Engineer: The target is archaeal elongation factor 1-beta: MAQVIVTLSIMPSSPDDDLDAIEESAKEKIKAFDGELAKSERKPVAFGLKSIELIFTMDEKKGSTDELESEISQIENVNSVSVTDVRRMFG

The starting nanobody, numbered sequentially, is: EVQLQASGGGLVQAGGSLRLSCAASRSLDDFLVMGWYRQAPGKQRELVASILDAGAKKYPDSVKGRFAISRDNAENTVYLQMNSLKPEDTAVYYCNTITDDGEDFWGQGTQVTVSS

Analyst: All structures and binding effects here are computational predictions, with no experimental measurements behind them.

Engineer: What happens with A54L and K58T in the binder's CDR2?

Analyst: Ala54 lies against target Leu37 and Ala38, sharing a backbone hydrogen bond with the latter, and Lys58 touches target Gln3. The pair is computed to be unfavorable. No reliable binding mode emerges, so contacts cannot show which change is responsible.

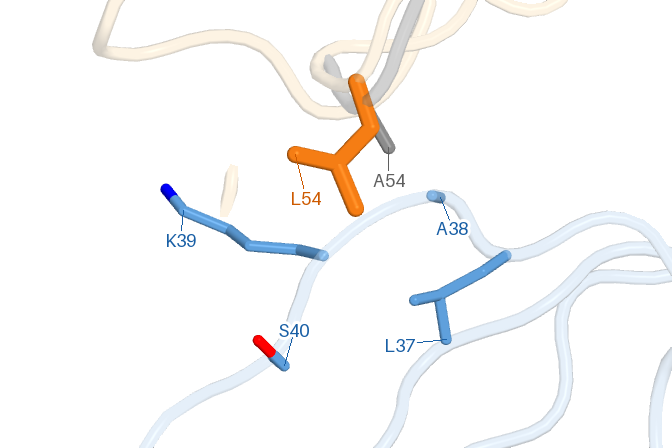
A54L beside target Leu37, Ala38, Lys39 and Ser40, with the old side chain gray, the new one orange and the target blue. Each close-up shows one of several predicted models, with close polar atoms joined by dashes; the text follows the consensus of the predictions, so the two can differ.

Engineer: And D100Q with D104Y, in CDR3?

Analyst: Asp100 forms a salt bridge with target Lys39 but sits near the negative Glu41, while Asp104 grazes target Phe90. Predicted binding is essentially unchanged. Gln100 hydrogen-bonds to Lys39, and Tyr104 meets Phe90 and bonds to the target's Arg88 backbone. These gains may offset the lost salt bridge. The baseline remains the starting design.

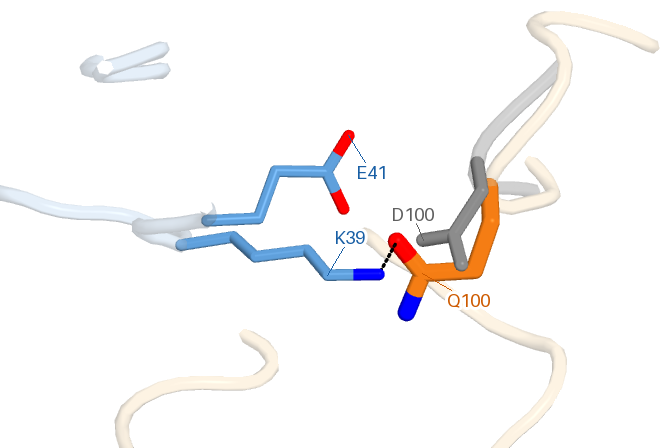
D100Q with target Lys39 and Glu41.

Engineer: How about L52E plus I98M?

Analyst: Leu52 in CDR2 rests on target Glu36, Ala38 and Thr57, and Ile98 in CDR3 on target Ile5 and Met89. This variant is predicted to destabilize the complex severely, and its placement is uncertain. Glutamate beside Glu36 could be repelled, but the methionine may also contribute.

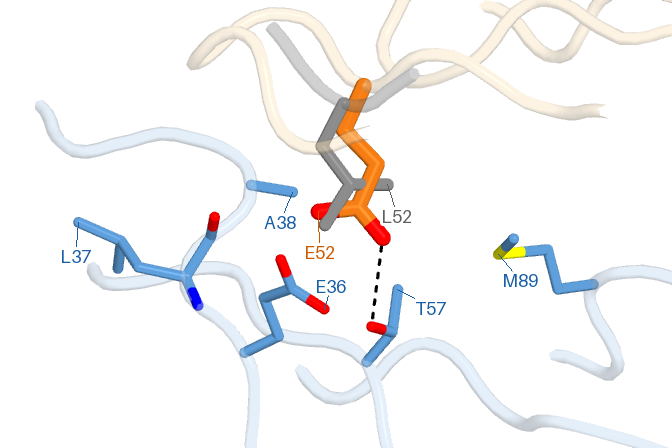
L52E among target Glu36, Leu37, Ala38, Thr57 and Met89.

Engineer: Suppose D104Y comes with D53Y in CDR2.

Analyst: Asp53 only brushes target Ala38 and Lys39, as Asp104 does Phe90. Together the changes are computed to be favorable, and both enter the baseline. Tyr53 lies against Lys39, and Tyr104 hydrogen-bonds to the target's Arg88 backbone. The larger side chains probably reach surface the aspartates leave unused, though their separate shares are unknown.

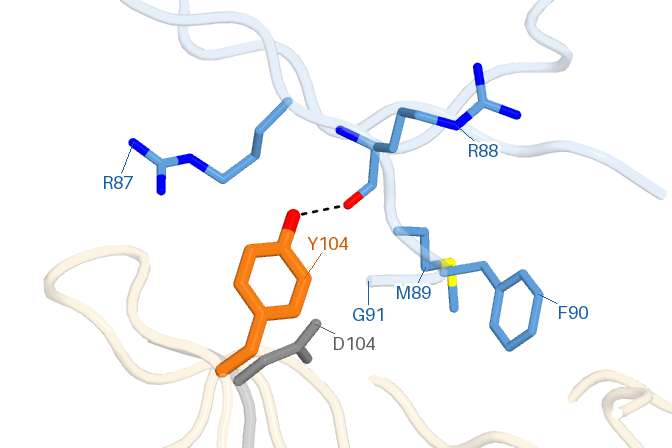
D104Y alongside target Arg87 through Gly91.

Engineer: What does G102R do in CDR3?

Analyst: Gly102 offers just a backbone hydrogen bond to target Arg87. Predicted binding is improved, so the arginine stays. It keeps that bond, lies along Arg87 and adds a hydrogen bond to target Thr7. The extra contact apparently outweighs having two positive charges close together.

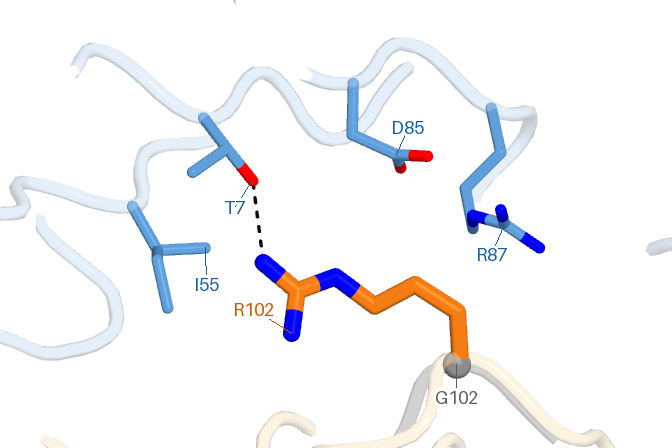
G102R with target Thr7, Ile55, Asp85 and Arg87.

Engineer: And D29N in CDR1?

Analyst: In this baseline, Asp29 hardly reaches target Lys39. The change is predicted to be tolerated, without gain, and is not kept. Asparagine is equally peripheral, suggesting that the charge here matters little.

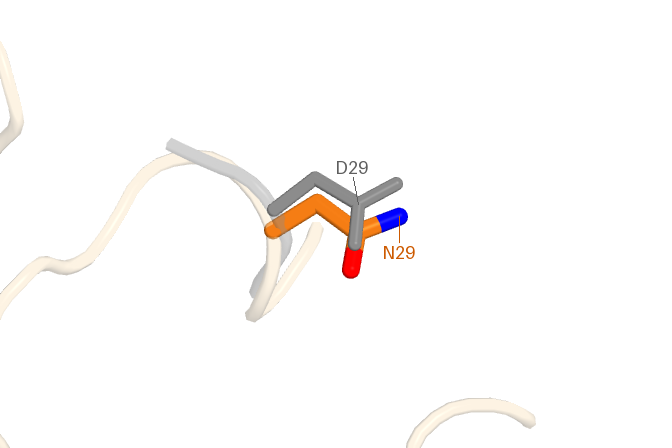
D29N, with no target residue near enough to draw.

Engineer: How does I98F fare?

Analyst: Ile98 touches the hydrophobic side chains of target Ile5 and Met89. Phenylalanine is predicted to be damaging. The ring retains Ile5 but exchanges Met89 for Arg87, so its shape may suit this patch less well than the compact isoleucine.

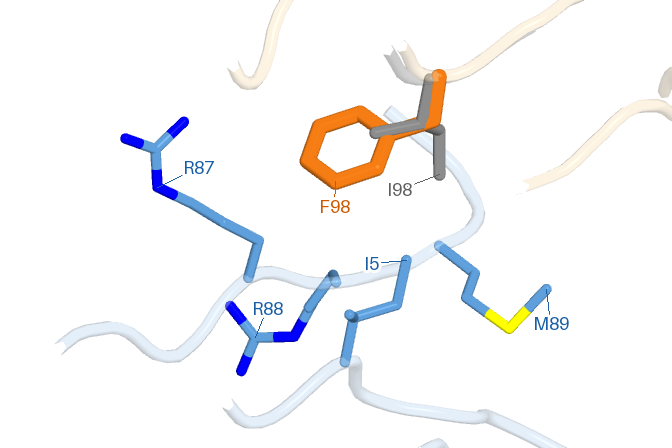
I98F near target Ile5, Arg87, Arg88 and Met89.

Engineer: What about S50Y in CDR2?

Analyst: Ser50 has no lasting contact with the target. Tyrosine is predicted to stabilize the complex and joins the baseline. It reaches target Met89, plausibly filling empty space with a ring, a good partner for methionine. Elsewhere, binder Lys58 gains a salt bridge to target Glu36, while binder Trp106 loses contact with Phe90.

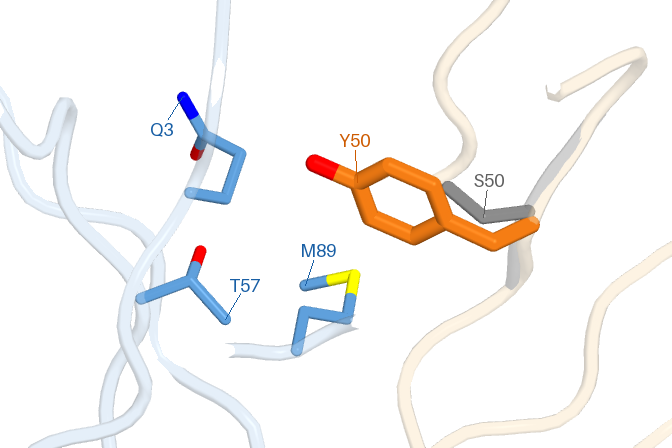
S50Y with target Gln3, Thr57 and Met89.

Engineer: What follows from Y104S?

Analyst: Tyr104 now touches target Gly91 as well as bonding to the Arg88 backbone. With serine, predicted binding is reduced. It makes no stable contact, and the bridge from binder Lys58 to Glu36 disappears, although binder Trp106 regains Phe90. Serine has a hydroxyl too, but seemingly lacks the reach. Tyr104 remains.

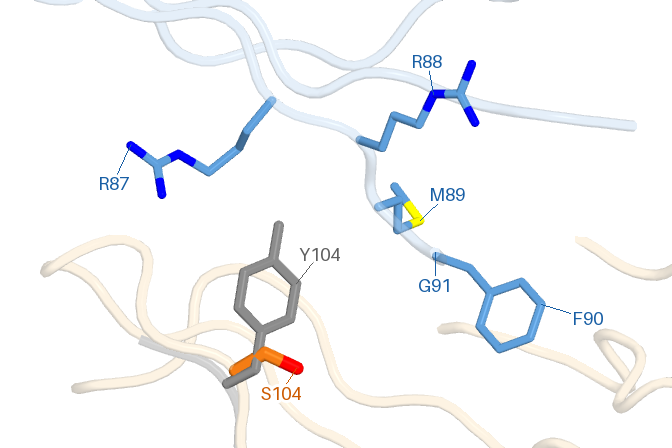
Y104S beside target Arg87 through Gly91.

Engineer: And L32I in CDR1?

Analyst: Leu32 sits against target Lys39 and Ile55. The change is predicted to be advantageous and is carried forward. Ile32 keeps only Ile55; elsewhere in the binder, Trp106 returns to target Phe90 and Ile98 loses target Ile5. These contacts do not readily explain the gain.

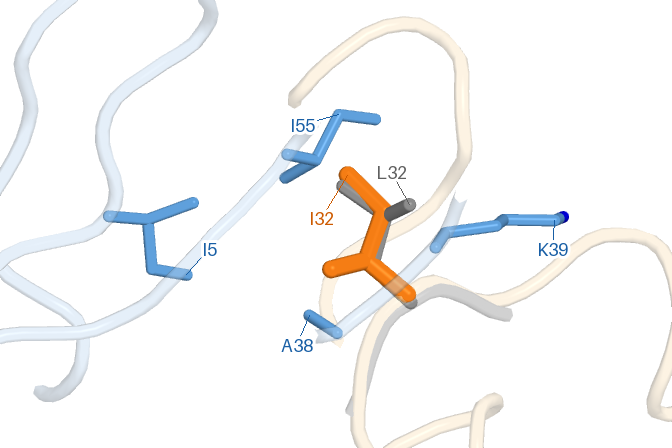
L32I with target Ile5, Ala38, Lys39 and Ile55.

Engineer: What is the effect of A54T?

Analyst: Ala54 still touches target Leu37 and pairs backbones with Ala38. Threonine leaves predicted binding about the same, so alanine stays. It preserves those contacts and adds a hydrogen bond to the Leu37 backbone, which may only repay the cost of taking its hydroxyl out of water.

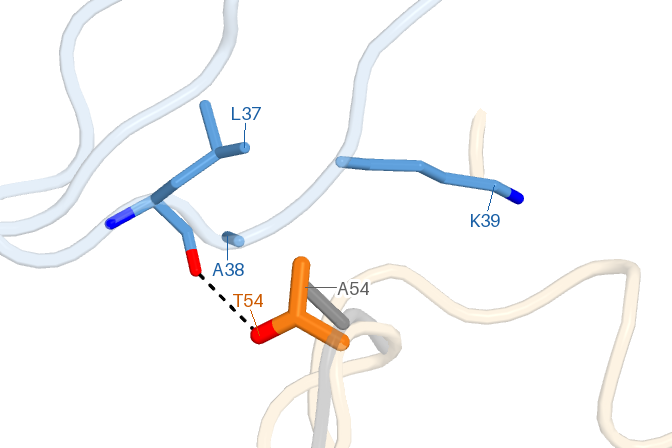
A54T against target Leu37, Ala38 and Lys39.

Engineer: How about R102Y?

Analyst: Arg102 hydrogen-bonds to target Thr7 and engages Arg87 through both backbone and side chain. Tyrosine is computed to be unfavorable. It preserves these contacts and adds target Asp85, while binder Val33 loses Met89. Perhaps a flexible, positive side chain is better near the acidic Asp85, but the contacts leave the cause unclear.

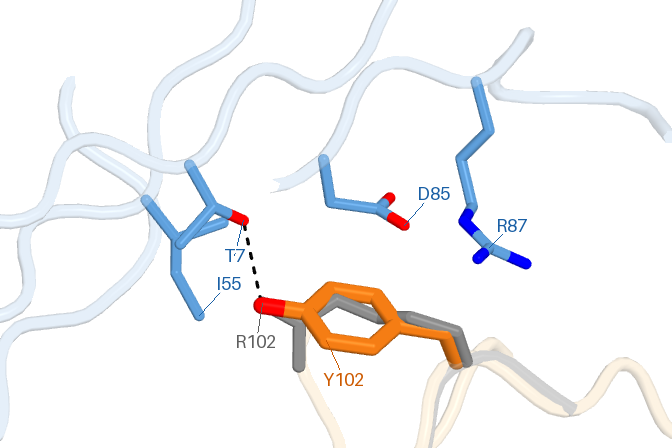
R102Y among target Thr7, Ile55, Asp85 and Arg87.

Engineer: And D100E combined with Y104R?

Analyst: Asp100 bridges to target Lys39. Tyr104 covers target Arg87, Phe90 and Gly91 and bonds to the Arg88 backbone. The combination is predicted to destabilize the complex. Glu100 keeps the salt bridge but approaches the like charge of target Glu41. Arg104 bonds to the Arg88 and Met89 backbones and touches Phe90, yet loses Arg87 and Gly91. Either repulsion or lost coverage could be responsible.

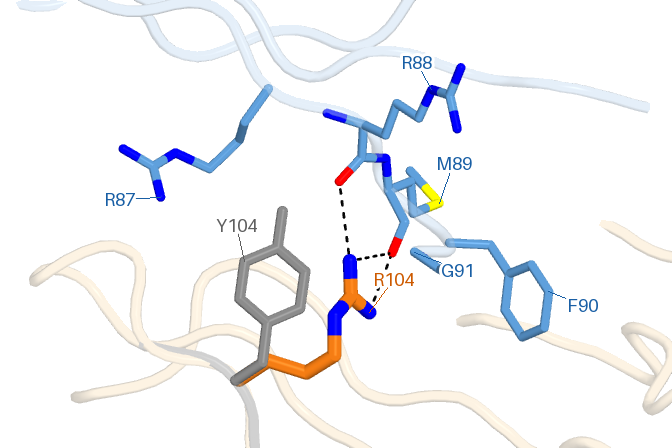
Y104R with target Arg87 through Gly91.

Engineer: What about F31A in CDR1 with A56P in CDR2?

Analyst: Phe31 skims target Lys39, and Ala56 touches target Glu36. Predicted binding is reduced. Ala31 has no persistent target contact, while Pro56 still meets Glu36. With so little altered at the interface, the cause might lie in the binder's own loops, through a missing supporting ring or a constrained backbone.

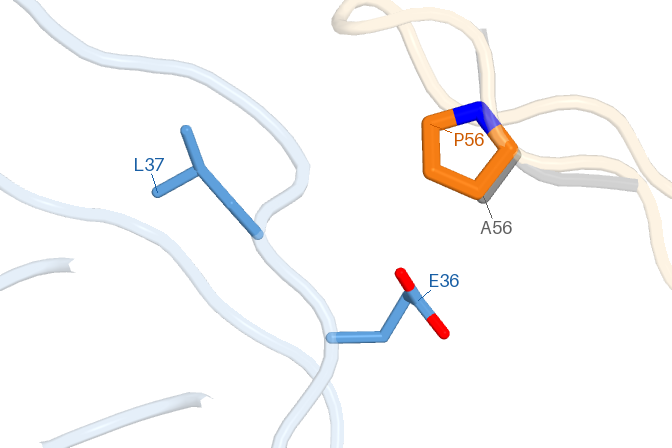
A56P next to target Glu36 and Leu37.

Engineer: How does L52I compare with the baseline?

Analyst: Leu52 spans target Glu36, Ala38 and Thr57. Its isomer is predicted to be highly damaging. Ile52 loses Thr57, and other contacts shift: binder Ala54 leaves Leu37, Ile98 leaves Met89 and Tyr104 leaves Arg87, while new ones form with target Met1 and Ile5. Branching closer to the backbone probably changes how the whole binder sits.

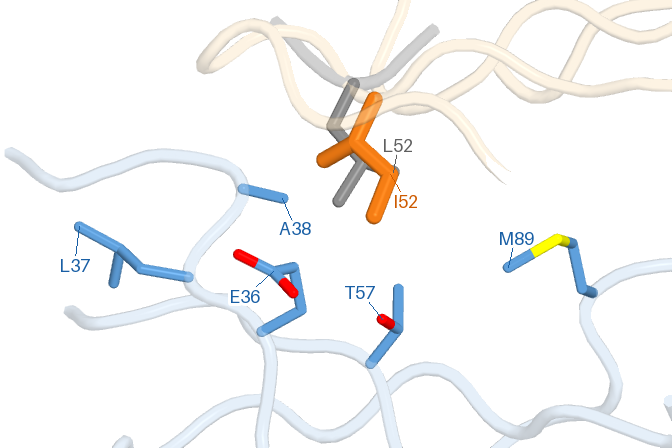
L52I with target Glu36, Leu37, Ala38, Thr57 and Met89.

Engineer: And I32Y together with A54I?

Analyst: Ile32 contacts target Ile55, and Ala54 lies on the target strand at Leu37 and Ala38. This variant is computed to be strongly unfavorable. Yet Tyr32 adds target Ile5, Lys39 and a hydrogen bond to Glu41, and Ile54 preserves alanine's contacts. The extra bulk may strain the fit, though neither change can be singled out.

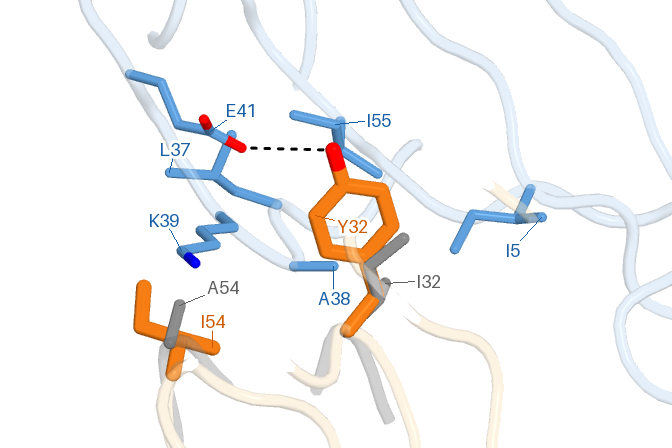
I32Y and A54I with target Ile5, Leu37, Ala38, Lys39, Glu41 and Ile55.

Engineer: Which design is best overall?

Analyst: The one carrying L32I, S50Y, D53Y, G102R and D104Y. Its predicted binding is greatly improved over the start, and its interface is modelled with confidence. Its sequence is: EVQLQASGGGLVQAGGSLRLSCAASRSLDDFIVMGWYRQAPGKQRELVAYILYAGAKKYPDSVKGRFAISRDNAENTVYLQMNSLKPEDTAVYYCNTITDDREYFWGQGTQVTVSS

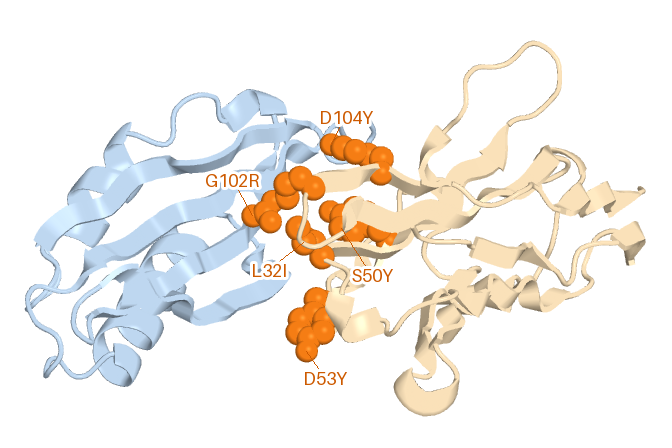
The whole final complex, with the target pale blue, the binder pale orange and the changed side chains as orange spheres.

Engineer: So what does this target want from a binder?

Analyst: Along the target strand from Glu36 to Lys39, the predictions favor leucine at binder position 52 and a small residue, alanine or threonine, at 54, with the backbone bonded to Ala38. In the best design, binder Tyr53 and Asp100 engage Lys39, and Lys58 pairs with Glu36.

Isoleucine is preferred at binder positions 32 and 98, facing target Ile55 and Met89, with tyrosine at 50 also covering Met89. Toward the target's C-terminus, the predictions favor arginine at 102, reaching Thr7 and Arg87, and tyrosine at 104, bonding to the Arg88 backbone. The binder's framework residues Tyr37, Arg45 and Trp106 surround target Phe90.

The predictions argue against isoleucine at 52, phenylalanine at 98, tyrosine at 102 and serine at 104. Bulky residues at 54 and an acid at 52 are also suspect, though they appear only alongside other changes. The gains mostly come where a small side chain leaves target surface uncovered, whereas enlarging one that already makes good contact brings no predicted benefit.